Target: PCRF domain-containing protein from Gammaproteobacteria (possibly a single domain).

Target sequence: MKDSIKAKLQSLIERQEEVSALLSEAGIISYHNKFRDLSKEYSHLEPIVKSFKEYTQALEDKQDAYEMLNEKDAELVEMAKEELKFA

Starting minibinder: SREREELERLREKVERFFKEKLERFKARGNEKGEELVKKIYRNLMEFIKKIEKEDDEEAFEEDLRFLEEYIDFYFRIVNGKEELEELLNQ

Predicted starting complex, target first:
């Protein structure tokens, strides 16, 4: 998975955590409009972060599968080399 | 009054929800989730105490409506935090 994709996902997660922290600060409830604005940003970020994490997980799973196939191919090649020795 | 009975119902709802969520985050060792739950609970309980002391019935009813809105949204934040942490730890 590209480092730029991981960096973007991480930045979105960090913003979501920052917005959550702002919403949990003492006294935030006294500022109704600010609370509502921050809650809208959180609601916007939450599904984006979730979808992005699912996407990056699927990319990692695909890469892991390719690595497993390459390992088996290398193992099969080594077994074939050993059999040719005894021929 | 009926409005004061509704405030007590909301207090109990808040207490029940956050007790459950704190225990779930503790069981998973999720310190960030525990901190979030504690901070939000503090905010809600402080606001409930403010509303209890309000003598103006119109202001009381307005604050009660804000309280319901805050509870609904904070529950979504806590539930969302739990779900996201599960995705990130897979």
């Amino acid at each position: 998975m590209k480092d730029s994709i991981k960096a973007k996902l991480q930045s979105l997660i960090e913003r979501q955590e920052e917005v959550s922290a702002l919403l949990s600060e003492a006294g935030i409830i006294s500022y109704h409009n600010k609370f509502r604005d921050l809650s809208k940003e959180y609601s916007h970020l939450e599904p984006i972060v979730k979808s992005f994490k699912e996407y990056t997980q699927a990319l990692e799973d695909k890469q892991d599968a390719y690595e497993m196939l390459n390992e088996k191919d290398a193992e099969l090649v080594e077994m074939a080399k050993e059999e040719l020795k005894f021929a | 009054s009926r409005e004061r009975e509704e405030l007590e119902r909301l207090r109990e709802k808040v207490e029940r929800f956050f007790k459950e969520k704190l225990e779930r985050f503790k069981a998973r060792g999720n310190e960030k989730g525990e901190e979030l739950v504690k901070k939000i609970y503090r905010n809600l309980m402080e606001f409930i105490k403010k509303i209890e002391k309000e003598d103006d019935e119109e202001a009381f009813e307005e604050d009660l409506r804000f309280l319901e809105e805050y509870i609904d949204f904070y529950f979504r934040i806590v539930n969302g935090k739990e779900e996201l942490e599960e995705l990130l730890n897979q």

Nothing was measured in the lab; all structures and binding effects are computed predictions.

## Design 1: Y74F and L84I

Mutating the binder with Y74F and L84I was predicted to diminish binding greatly. Binder Tyr74, on helix 3, had hydrogen-bonded to the target's Leu23 backbone and nestled against Leu23, Ile29 and Phe35, while binder Leu84 met target Val49. The mutant could not be placed reliably. Losing the tyrosine hydroxyl is a plausible cause, though neither mutation was tried alone.

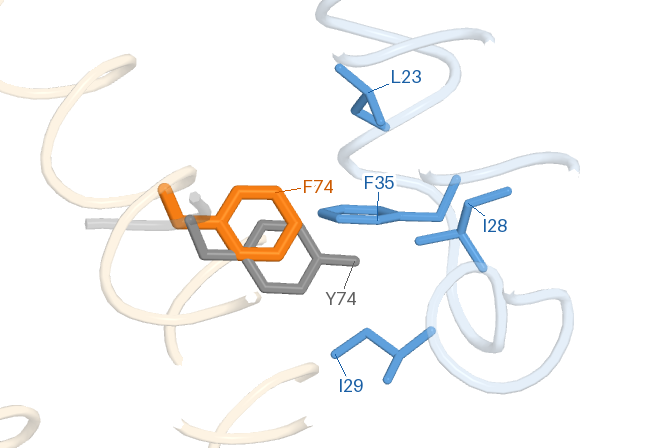
Y74F near target Leu23, Ile29 and Phe35, with the old side chain gray, the new one orange and target residues blue. In every panel, a dashed line is a polar contact in that particular model; the text goes by what most predictions agree on, which may be fewer bonds.

## Design 2: R76K

With R76K, predicted affinity rose, and this design became the baseline. The binder's arginine had only grazed target Glu46, and the lysine, also positive, grazed target Tyr42 and Glu46. Elsewhere, binder Leu84 gained target Ile13 and binder Phe73 lost target Leu23. These shifts do not clearly explain the gain.

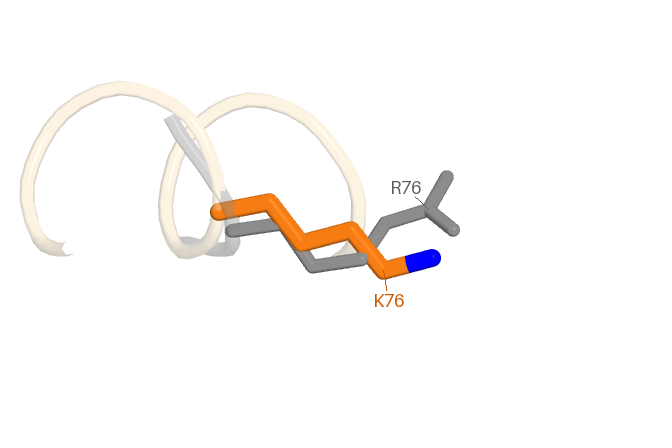
R76K, with no target residue near enough to draw.

## Design 3: L44V and L88F

The design carrying L44V and L88F was predicted to bind worse than the baseline. Binder position 44 only brushed target Ile29 with either side chain. Near the binder's C-terminus, Leu88 had rested on target Ile13, whereas phenylalanine found no lasting partner. Binder Leu84 also lost that isoleucine, so the bulky ring may have unsettled the helix end, although L44V could have contributed.

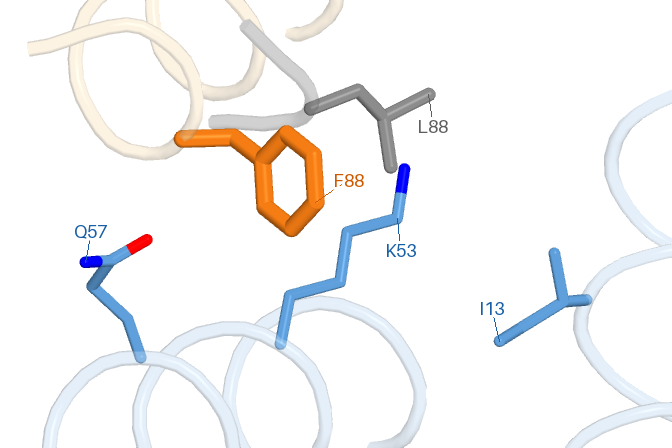
L88F with target Ile13, Lys53 and Gln57.

## Design 4: Y70H and L87V

After Y70H and L87V, predicted affinity fell sharply. Binder Tyr70 had lain against the target's Ile29, His32 and Phe35, hydrogen-bonding to His32 and the Ile29 backbone. Histidine kept only the Phe35 contact, and binder Glu69 lost its salt bridge to target Arg36. Binder position 87 switched from target Lys50 to Lys53. Histidine's shorter reach seems the likelier cause of the drop.

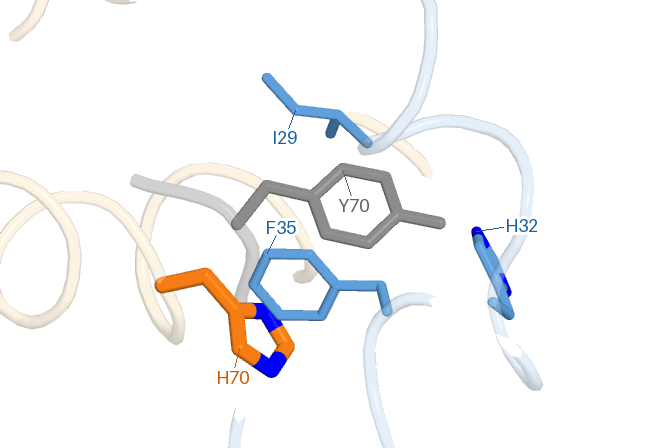
Y70H with target Ile29, His32 and Phe35.

## Design 5: E85K

E85K gave a much lower predicted affinity. Binder Glu85 had sat near the like-charged target Glu17, so reversing its charge might have helped. The lysine, however, made no stable contact, and binder Lys32 paired with that glutamate instead. Binder Leu84 lost target Ile13, but the contacts hardly account for so large a fall.

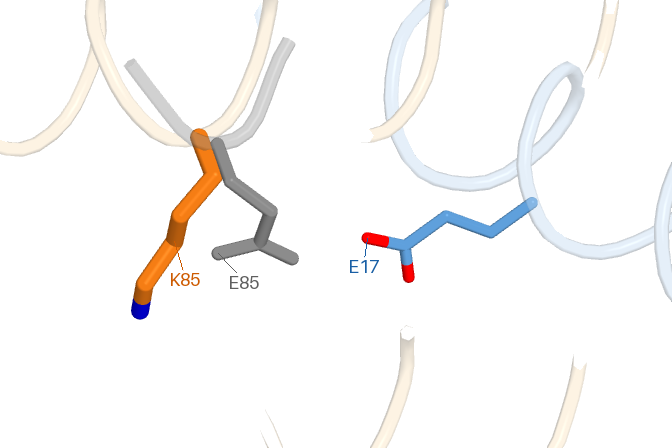
E85K with target Glu17.

## Design 6: L36H and N43L

Together, L36H and N43L on helix 2 were predicted to diminish binding severely. Binder Asn43 had hydrogen-bonded to the backbone of target Ser24 and Glu25, where a helix gives way to a loop, while binder Leu36 only skimmed target Ser20 and Ser24. No dependable bound arrangement emerged. Leucine cannot make asparagine's side-chain hydrogen bonds, which may explain this, though L36H may share the blame.

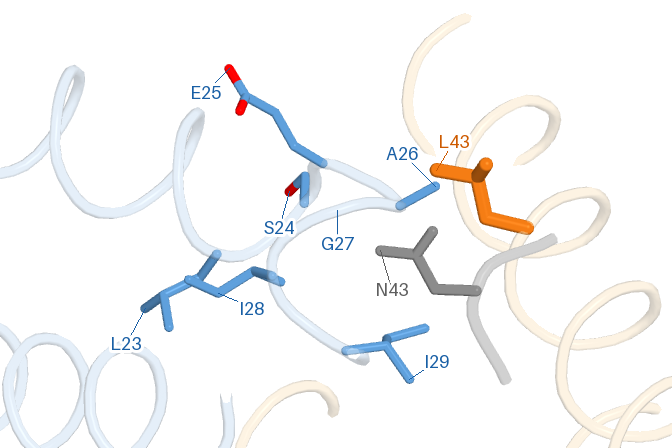
N43L beside target residues Leu23 through Ile29.

## Design 7: F47L and F73T

F47L with F73T was predicted to boost binding, and both mutations joined R76K in the baseline. Binder Leu47 kept the phenylalanine's contact with target Ile29. Binder Phe73 had covered target Phe35, Ser39 and Tyr42; threonine gave up the tyrosine but added a hydrogen bond to the serine. Binder Lys76 also gained a backbone hydrogen bond with target Tyr42. A small hydroxyl-bearing residue may suit this partly polar patch, but the two mutations' effects were not separated.

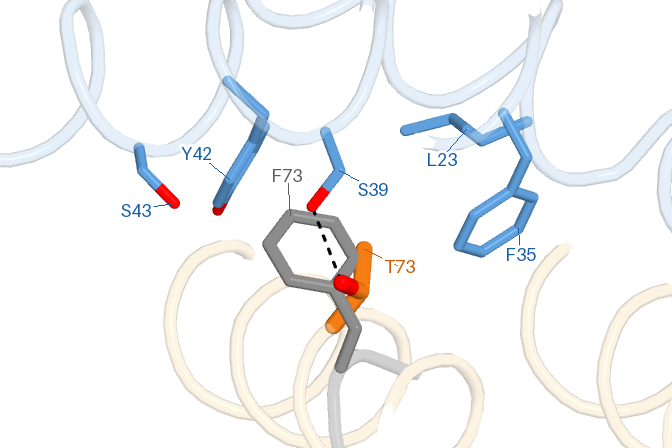
F73T with target Phe35, Ser39 and Tyr42.

## Design 8: L87M and L88A

L87M and L88A left predicted affinity about level and were not kept. Binder position 87 moved from target Lys50 and Lys53 to Lys53 and Glu54. Alanine lost the contact that binder Leu88 had made with target Lys53, but binder Leu84 picked it up, suggesting that this helix end can trade contacts cheaply.

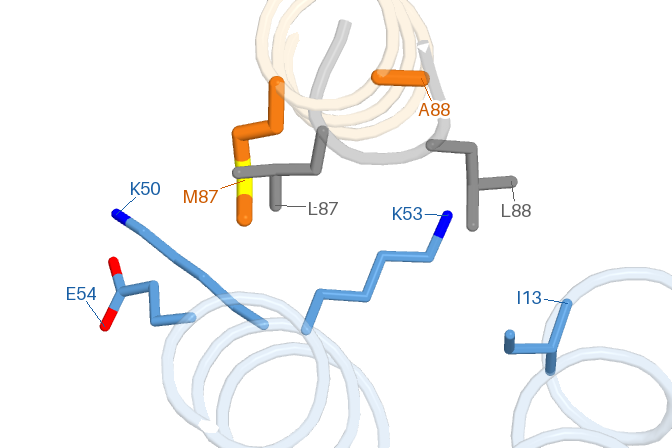
L87M and L88A with target Ile13, Lys50, Lys53 and Glu54.

## Design 9: N43D

The N43D design was predicted to bind far worse. Binder Asn43's hydrogen bonds to the target's Ser24 and Glu25 backbone gave way to glancing contacts with Glu25 and Ile29. Aspartate has nearly the same shape but cannot donate hydrogen bonds, which points to a need for the amide. Its negative charge may also sit poorly beside target Glu25.

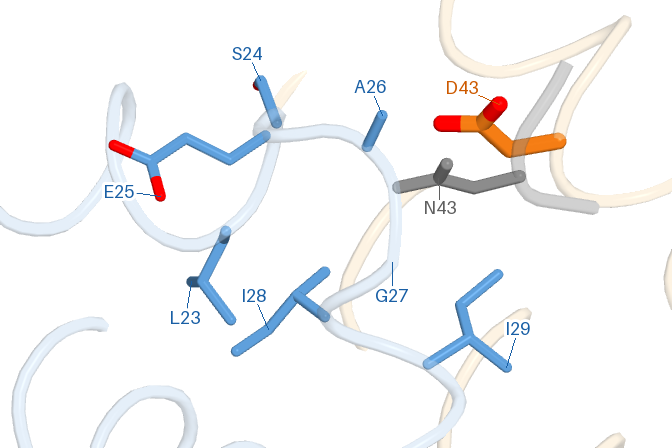
N43D with target Ser24, Glu25 and their neighbors.

## Design 10: L88T

With L88T, predicted affinity was essentially unchanged, and the baseline stood. Threonine leaned on target Lys53 as the binder's leucine had, so this position apparently does not need a large hydrophobic side chain.

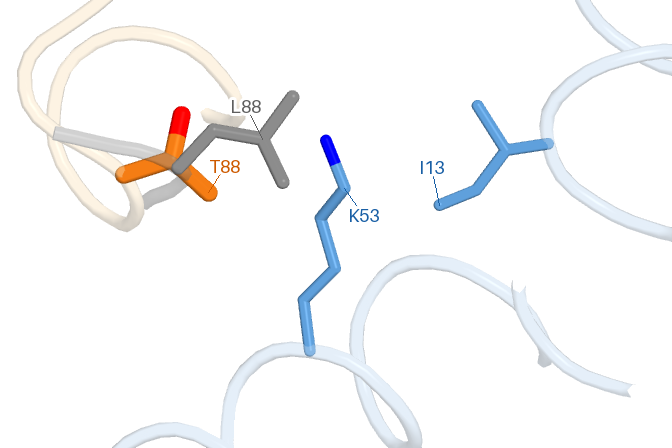
L88T with target Ile13 and Lys53.

## Design 11: N43P and I77L

Combining N43P and I77L made predicted affinity fall steeply. Proline lost binder Asn43's bonds to the target backbone and merely brushed target Ile29; it can also distort a helix. Binder Leu77 kept the isoleucine's contacts with target Leu23 and Tyr42 and added Ser20, making N43P the stronger suspect.

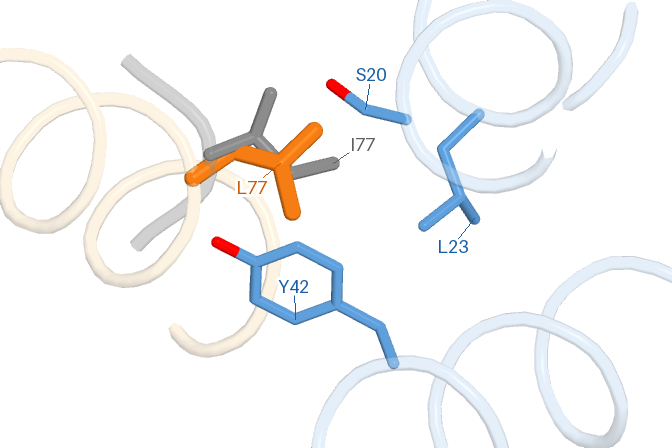
I77L with target Ser20, Leu23 and Tyr42.

## Design 12: F66H and I77V

For F66H plus I77V, predicted affinity was higher, and both entered the baseline. Binder Phe66 had touched target His32 and Arg36, whereas histidine touched only the former. Binder Val77 stayed against target Tyr42 and exchanged target Leu23 for Ser20. Smaller side chains may let helix 3 settle more comfortably, but the contacts offer no clear explanation.

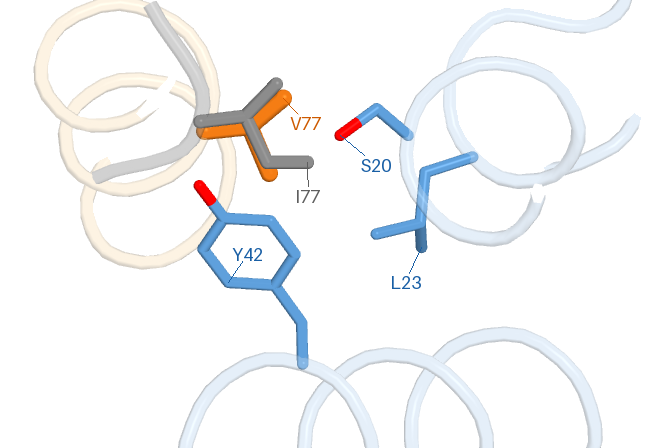
I77V with target Ser20, Leu23 and Tyr42.

## Design 13: L47Y and H66F

The design with L47Y and H66F was predicted to bind about as well as the baseline and was set aside. Binder positions 47 and 66 still met target Ile29 and His32, respectively, though binder Tyr70 lost its bond to the target Ile29 backbone. Histidine at 66 thus seems dispensable, unless the two mutations offset each other.

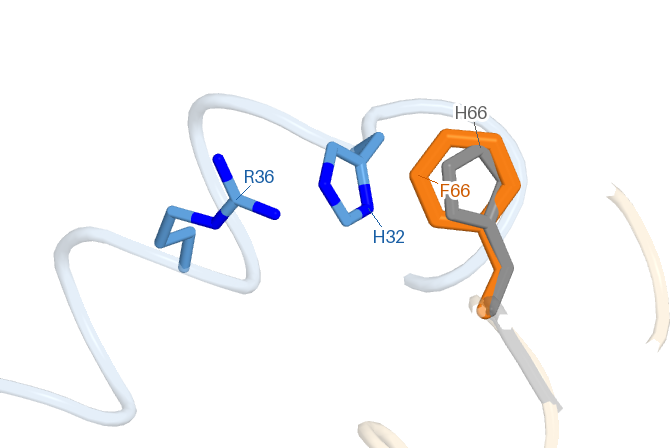
H66F with target His32 and Arg36.

## Design 14: E5R and D63N

E5R and D63N made no appreciable difference to predicted affinity and were not carried forward. Neither binder position, on helices 1 and 3 respectively, engaged the target consistently before or after, which probably explains why the charge changes were tolerated.

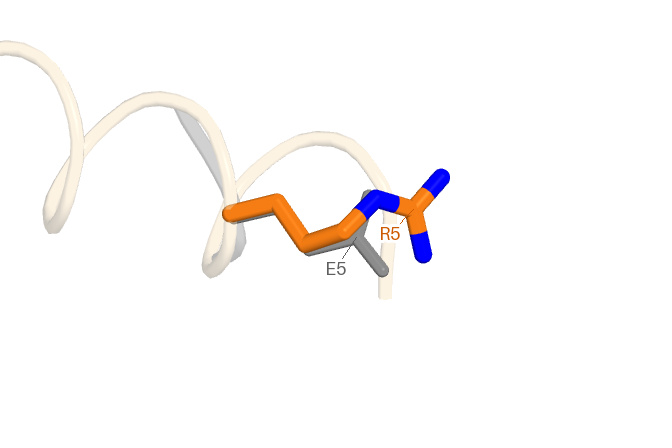
E5R, with no target residue near enough to draw.

## Design 15: N43Y

N43Y was predicted to diminish binding markedly. Tyrosine hydrogen-bonded to the target backbone at Gly27 and Ile29 instead of Ser24 and Glu25, and pressed against Ile29. Meanwhile, binder Ile40 lost target Ser24 and binder Tyr74 lost target Ile29. Hydrogen bonding alone seems insufficient here: the larger residue reached different partners and may have displaced its neighbors.

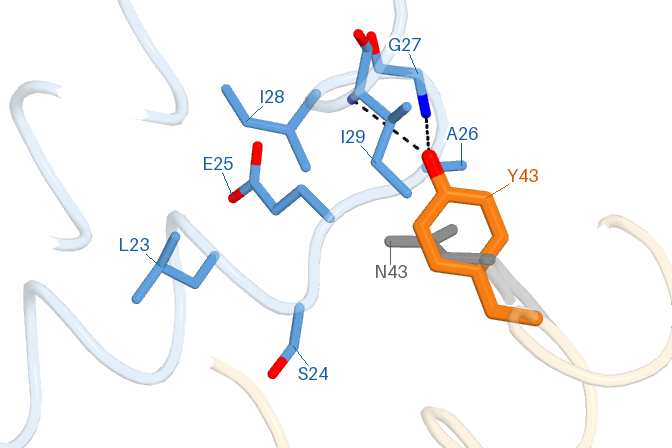
N43Y beside target residues Leu23 through Ile29.

## Design 16: Y74T

With Y74T, predicted affinity was far lower, and no convincing complex was modelled. Threonine has a hydroxyl but is probably too short to reach the target's Leu23 backbone or fill the space among Leu23, Ile29 and Phe35. Taken with design 1, this suggests binder Tyr74 needs both its ring and its hydroxyl.

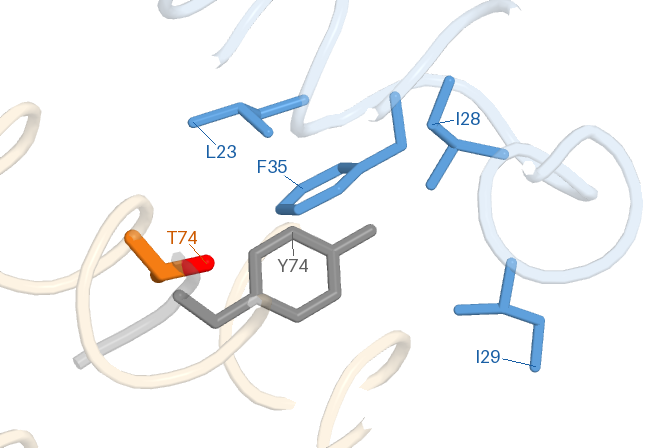
Y74T with target Leu23, Ile29 and Phe35.

## Final design

Design 12 was the best overall, carrying F47L, F66H, F73T, R76K and I77V. It was predicted to bind far better than the starting minibinder, with a confidently modelled interface.

Final sequence: SREREELERLREKVERFFKEKLERFKARGNEKGEELVKKIYRNLMELIKKIEKEDDEEAFEEDLRHLEEYIDTYFKVVNGKEELEELLNQ

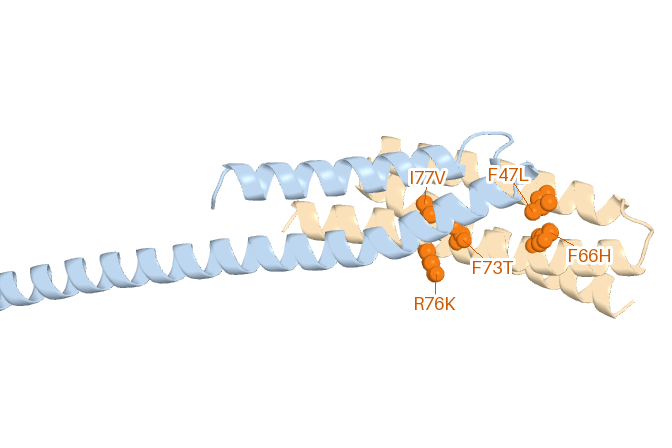
The final complex, with the target pale blue, the binder pale orange and side chains that differ from the start as orange spheres.

## What this target wants

The predictions favor a binder that hydrogen-bonds to the target backbone from Leu23 to Ile29 while covering the adjoining hydrophobic side chains. Binder Asn43 supplies a compact amide donor, and Tyr70 and Tyr74 supply rings tipped with hydroxyls. Every design that replaced one of these three had much lower predicted affinity, although only positions 43 and 74 were mutated alone.

Around them, the predictions favor modestly sized binder residues, though these arrived in pairs: Leu47 against target Ile29, Thr73 bonded to target Ser39, and Val77 against target Ser20 and Tyr42. Binder position 66 appears to accept histidine or phenylalanine, position 76 prefers lysine to arginine, and position 88 tolerates small residues. Besides replacing the three anchors, changes to avoid are lysine at binder position 85 and, less certainly, phenylalanine at 88 or valine at 44.